Interviewer: The target is a lysozyme from Pseudomonadota: MTALAHAMALIRRWEGCRLVAYKCPAGIWTIGWGSTGPGIAEGVRWTQAQADERLARDVEKFMVGVRKLLRRPVTEAQLGAMTSLAYNIGIGAFGSSTLLRLFNAGQTDLAAAQFAVWRRAGGKVLQGLVNRRADERRVFEGGA

The starting design is a nanobody, numbered sequentially rather than by an antibody scheme: EVQLVESGGGLVQAGGSLRLSCVASGITLDGDNMAWYRQPPGNERDWVATIFEDITLYADSVKGRFTVSRDNAKNTLYLQMNSLEPEDTATYYCWDEEYSIWGQGTLVTVSS

In silico complex, binder last:
Amino acid sequence: MTALAHAMALIRRWEGCRLVAYKCPAGIWTIGWGSTGPGIAEGVRWTQAQADERLARDVEKFMVGVRKLLRRPVTEAQLGAMTSLAYNIGIGAFGSSTLLRLFNAGQTDLAAAQFAVWRRAGGKVLQGLVNRRADERRVFEGGA
Amino acid sequence: EVQLVESGGGLVQAGGSLRLSCVASGITLDGDNMAWYRQPPGNERDWVATIFEDITLYADSVKGRFTVSRDNAKNTLYLQMNSLEPEDTATYYCWDEEYSIWGQGTLVTVSS
């Protein structure tokens, strides 16, 4: 199973898909599997195929960004899990993460434990994020 | 209302030592991944050291000279800096990874 397939499976499991643009809690126009950016505004509608195609392109972009930060060989599952995390928390936060530093230092088991760090929204622990991080960790460790 | 406040910066001669402190309010540091970063004049912010649980990590440029530690009872993170070099001149920032918050920074100037 490719890194892209791992990442997309995780994202689809934990993200909702909406085919009519909506404002996220931060006030940003959002559509599909959580897509934002140019051309996404009030009144925009997508087909399921458009949402899926955009997700694949967005995830590939995040995966390129993650790969540039890695300094050691990575498995497809590891890259997929880290890409799923970076998609959710942002490439900047991933780039500053203890997870990344431990992975690059060859401390892969300790890096796996670091998925649990990103469990908060608005200062509060959300069980959905706790569960999502555990799922990403399981994939990183070679589970399905 | 969550704050990190650094202190202990100043001017020091090369070869000298300083201890930086970062006091947290509005949160408890216990169990959080914490880090020190520094921003040399005119440059980007660079990672210095991380502490989580009983584990510490250091950038190669400071390994063996700097020690990160924390005192959970005082809700304070420390950076002990020994054998300081002019290249260590920077504003030093405390960071809590769990909350993604930065302190205001404390300036360290190492003169030759």

How does it sit?

Designer: Its CDR3 meets the target's Ser96 to Thr98 and Val117 to Arg120, while CDR2 covers Thr98, Leu102 and Leu110. Framework Tyr37 and Trp47 reach the target's Arg101. Every structure and outcome here is computed, not measured.

Interviewer: The first candidate combines p.Phe52Val and p.Glu98Gln. In CDR2, Phe52 rests on the target's Thr98, Leu102 and Gln114; in CDR3, Glu98 touches Val117 and forms a salt bridge with Arg119. What is the expected effect?

Designer: Binding is expected to improve, so this becomes the parent sequence. Val52 keeps Thr98, Gln98 keeps Val117, and the binder's Asn33 and Leu57 gain packing on Thr98 and Arg101, respectively. A smaller residue 52 may let its neighbours settle closer, but neither edit is isolated.

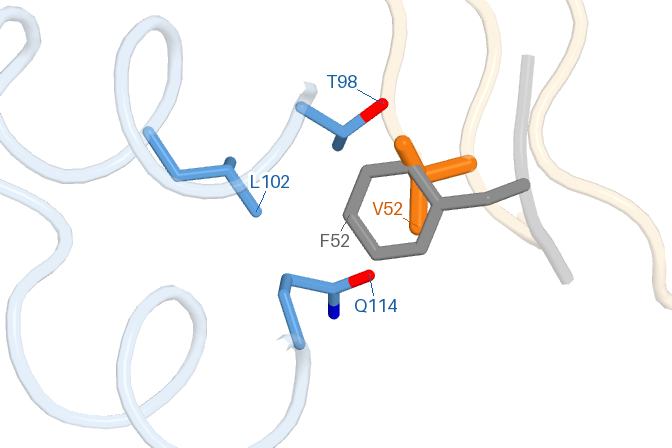
The p.Phe52Val edit, old side chain gray and new orange, with target Thr98, Leu102 and Gln114 in blue. In every panel, a dashed line is a polar contact in that particular model; only those that persist from model to model count as bonds in the text.

Interviewer: Take p.Glu97Thr with p.Gln98Glu. CDR3's Glu97 hydrogen-bonds to the backbone and side chain of the target's Thr98 and touches Ser97, Val117 and Trp118; Gln98 touches Val117. Is binding stronger, weaker or preserved?

Designer: Much weaker, by this estimate, with no reliable pose. The starting design accommodates Glu98, so suspicion falls on Thr97, which lacks the carboxylate making those bonds.

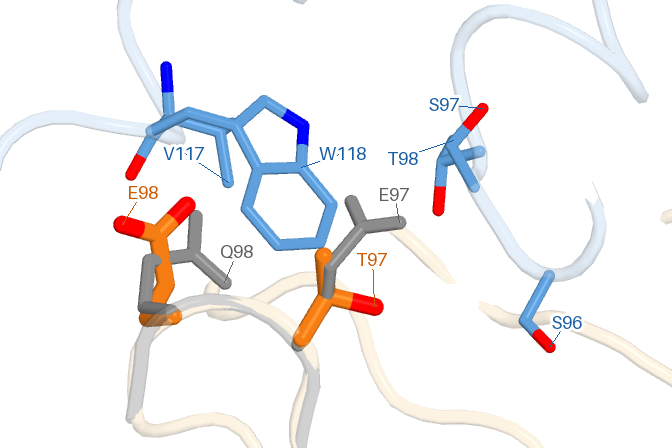
The p.Glu97Thr and p.Gln98Glu edits, overlaid on the parent's pose, near target Ser97, Thr98 and Trp118.

Interviewer: In CDR2, Ile55 contacts the target's Leu110, and Leu57 contacts Arg101 and Leu102. Do p.Ile55Leu and p.Leu57Val enhance binding?

Designer: No, predicted binding is essentially unaltered, and the parent sequence stays. Both new residues only graze the target, and Val52 loses Thr98. Keeping aliphatic side chains may be enough here.

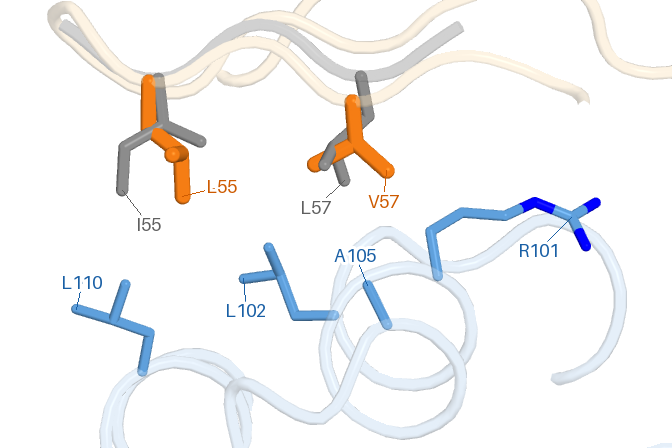
The p.Ile55Leu and p.Leu57Val edits beside target Arg101, Leu102 and Leu110.

Interviewer: CDR3's Ser100 just brushes the target's Trp118. Does p.Ser100Met outperform the parent sequence?

Designer: No, it is predicted to be on par and is not kept. Methionine does lie against Trp118, but this peripheral contact apparently adds little.

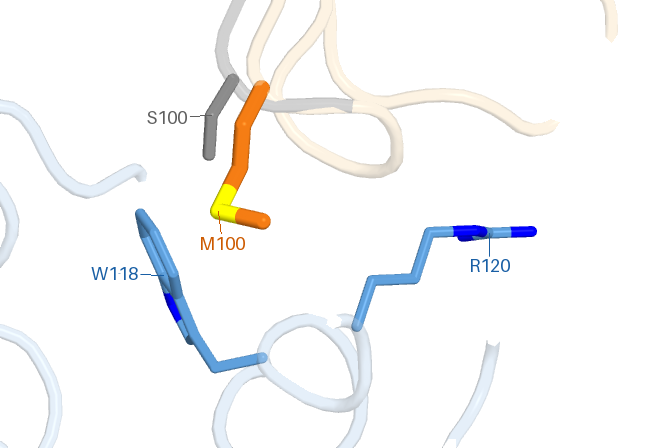
The p.Ser100Met edit near target Trp118 and Arg120.

Interviewer: The binder's Val52 touches the target's Thr98, where Glu97 hydrogen-bonds. What should p.Val52Ile with p.Glu97Tyr do?

Designer: They are expected to diminish binding sharply, leaving no dependable pose. A bulky ring probably cannot replace the carboxylate, though Ile52 may contribute.

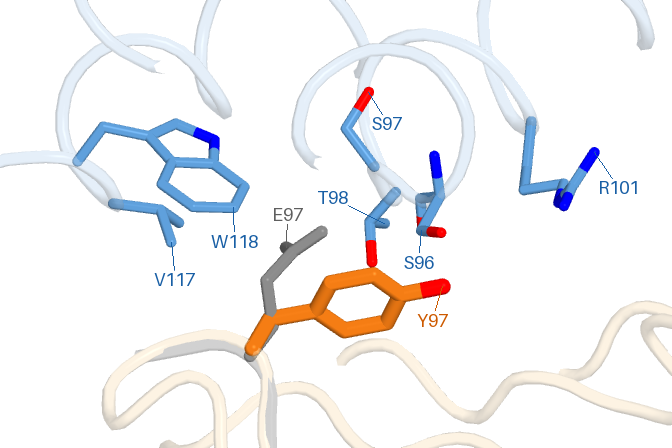
The p.Glu97Tyr edit, overlaid on the parent's pose, near target Ser97, Thr98 and Trp118.

Interviewer: What is your estimate for p.Ile55Leu with p.Glu97Gln, changing the contacts with the target's Leu110 and Thr98?

Designer: Predicted binding weakens greatly, and the pose is uncertain. Leu55 is tolerated in the earlier pairing, which points to Gln97. Glutamine keeps the shape but loses the charge and swaps an acceptor oxygen for a donor, which may not suit Thr98.

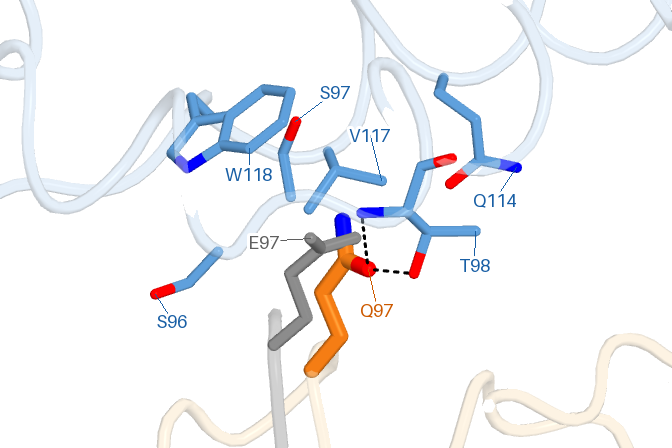
The p.Glu97Gln edit near target Ser97, Thr98 and Trp118.

Interviewer: CDR1's Asn33 touches the target's Thr98 and hydrogen-bonds to Gln114, while Ile55 meets Leu110. Do p.Asn33Thr and p.Ile55Phe enhance binding?

Designer: No, it falls steeply in the prediction, with no credible placement. Branching at 33 or a ring at 55 could crowd the interface; the pair cannot tell us which.

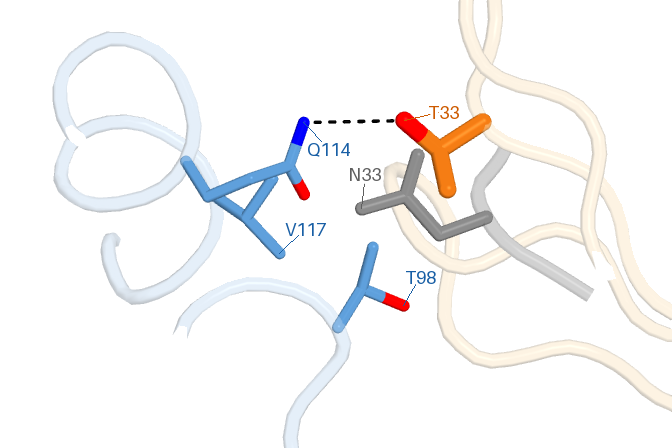
The p.Asn33Thr edit beside target Thr98, Gln114 and Val117.

Interviewer: CDR2's Thr50 skims the target's Thr98 and Arg101, and Leu57 leans on Arg101 and Leu102. Do p.Thr50Ser and p.Leu57Gly beat the parent sequence?

Designer: No, the candidate is predicted to underperform badly and has no trustworthy pose. Glycine removes a hydrophobic side chain and may loosen the backbone, though Ser50 could share the blame.

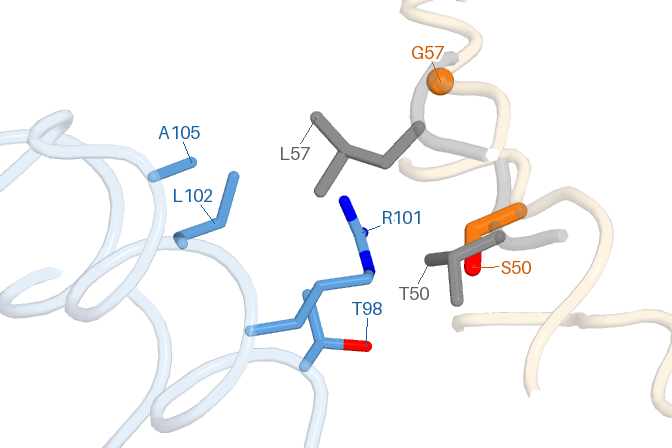
The p.Thr50Ser and p.Leu57Gly edits near target Thr98, Arg101 and Leu102.

Interviewer: What do you expect from p.Asn33Pro alone, at the residue touching the target's Thr98 and bonding to Gln114?

Designer: Enhanced predicted binding, making this the parent sequence. Pro33 gives up the Gln114 bond but nestles against Thr98 and Val117. The binder's Gln98 trades Val117 for a hydrogen bond to Arg119, and Tyr37 loses its bond to Ser96's backbone. The compact ring may suit this patch and stiffen CDR1.

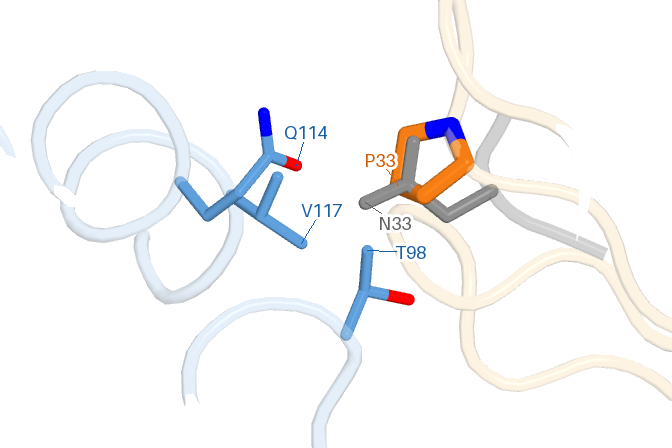
The p.Asn33Pro edit beside target Thr98, Gln114 and Val117.

Interviewer: Does p.Glu97Asp, shortening the residue bonded to the target's Thr98, strengthen, weaken or preserve binding?

Designer: It preserves it, by this estimate, and Glu97 stays. Aspartate keeps the Thr98 bonds but misses Val117. The binder's Tyr37 regains Ser96 and Thr50 settles on Thr98, while Gln98 loses Arg119. The carboxylate seems to matter more than the length.

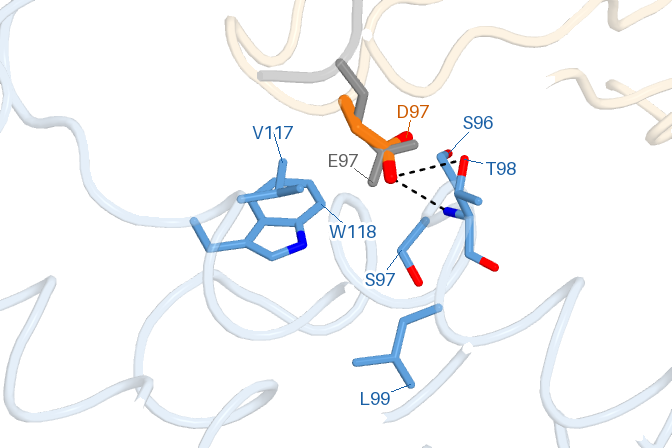
The p.Glu97Asp edit near target Ser97, Thr98, Val117 and Trp118.

Interviewer: Leu57 sits against the target's Arg101 and Leu102. Is binding enhanced by p.Leu57Glu?

Designer: No, the prediction is a large loss, without a settled pose. Despite the nearby arginine, this spot likely needs nonpolar contact, and burying a charge against Leu102 would be costly.

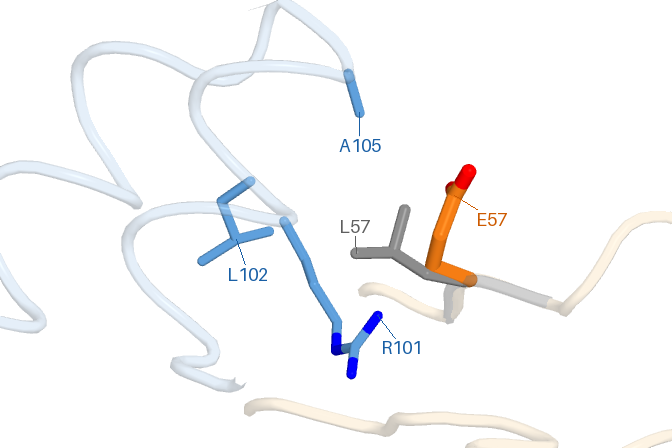
The p.Leu57Glu edit, overlaid on the parent's pose, near target Arg101, Leu102 and Ala105.

Interviewer: CDR1's Met34 makes no consistent target contact, and Ile55 touches Leu110. Do p.Met34Leu and p.Ile55Lys outperform the parent sequence?

Designer: Yes, in the prediction, and both carry forward. Lys55 keeps the target's Leu110 and adds Gln107, while Leu34 stays off the interface. Lysine's long stem may supply packing with its charge exposed, but Leu34 could help indirectly.

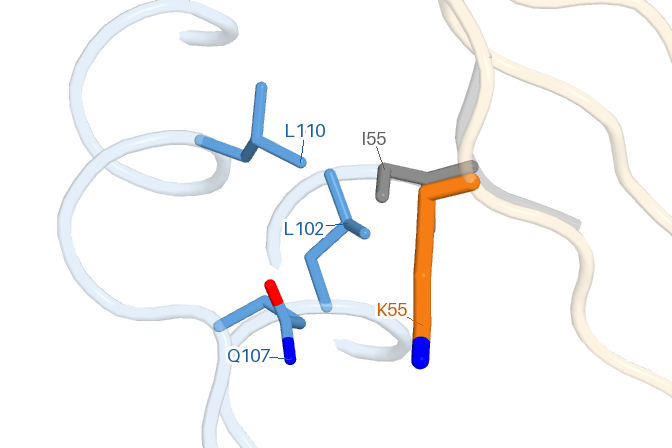
The p.Ile55Lys edit beside target Leu102, Gln107 and Leu110.

Interviewer: Pro33 lies on the target's Thr98 and Val117, and CDR3's Tyr99 on Arg120. What is expected of p.Pro33Ile with p.Tyr99His?

Designer: Greatly diminished binding is expected, with no convincing pose. Isoleucine, like threonine, branches near the backbone and may fit poorly at 33. Histidine also offers Arg120 a smaller ring, so the cause is unresolved.

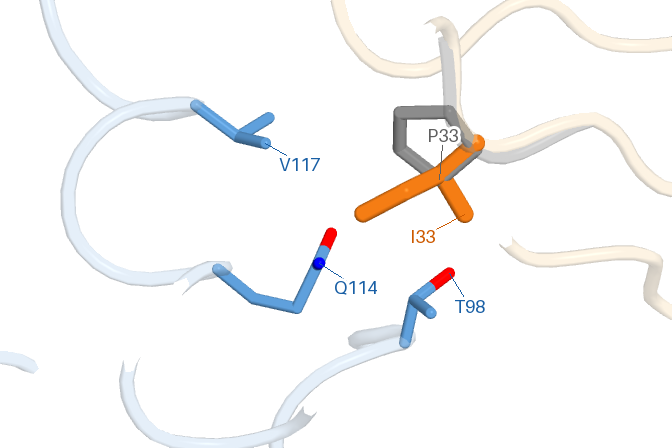
The p.Pro33Ile edit, overlaid on the parent's pose, near target Thr98, Gln114 and Val117.

Interviewer: CDR1's Asp30 has no regular target contact, while Glu97 bonds to Thr98. Your estimate for p.Asp30Ser with p.Glu97Asp?

Designer: They weaken predicted binding. Ser30 remains out of contact, Asp97 keeps the bonds, and Tyr37 and Thr50 again pick up the target's Ser96 and Thr98. The contacts do not explain the decline. Asp97 alone is neutral in the earlier parent, so Ser30 or the changed background may be responsible.

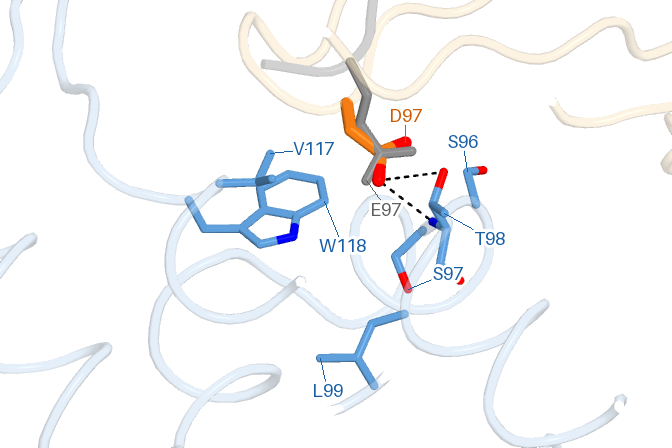
The p.Glu97Asp edit beside target Ser97, Thr98 and Trp118.

Interviewer: Does p.Leu57Phe, at the contact with the target's Arg101 and Leu102, enhance binding?

Designer: No, predicted binding drops a long way. Phe57 touches Leu102 and Ala105 but loses Arg101, suggesting that the ring fits poorly despite being hydrophobic.

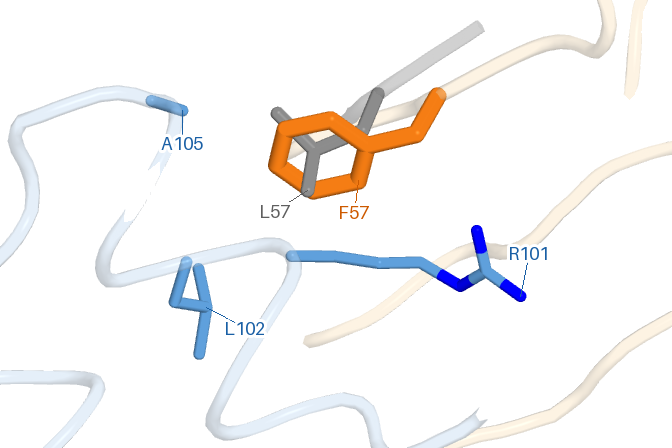
The p.Leu57Phe edit beside target Arg101, Leu102 and Ala105.

Interviewer: Which design comes out best?

Designer: The one carrying p.Asn33Pro, p.Met34Leu, p.Phe52Val, p.Ile55Lys and p.Glu98Gln, predicted to bind far better than the start, with a confidently modelled interface: EVQLVESGGGLVQAGGSLRLSCVASGITLDGDPLAWYRQPPGNERDWVATIVEDKTLYADSVKGRFTVSRDNAKNTLYLQMNSLEPEDTATYYCWDEQYSIWGQGTLVTVSS

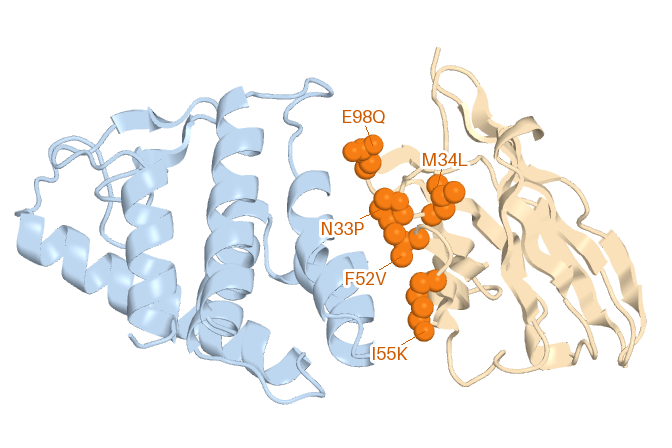
The final complex, target pale blue and binder pale orange, with side chains changed from the start as orange spheres.

Interviewer: What does this target want from a binder?

Designer: The predictions favor a carboxylate at binder position 97, bonded to the target's Thr98, with compact Pro33 and Val52 packed around that threonine. Position 57 suits a modest aliphatic side chain against Arg101 and Leu102, with Trp47 also covering Arg101. The best design adds Lys55 along Gln107 and Leu110, Gln98 bonded to Arg119, and Tyr99 on Arg120, though their separate contributions are unknown.

They argue against glutamate or phenylalanine at 57. Less certainly, because those edits come in pairs, they disfavor glycine at 57, uncharged residues at 97, and threonine or isoleucine at 33.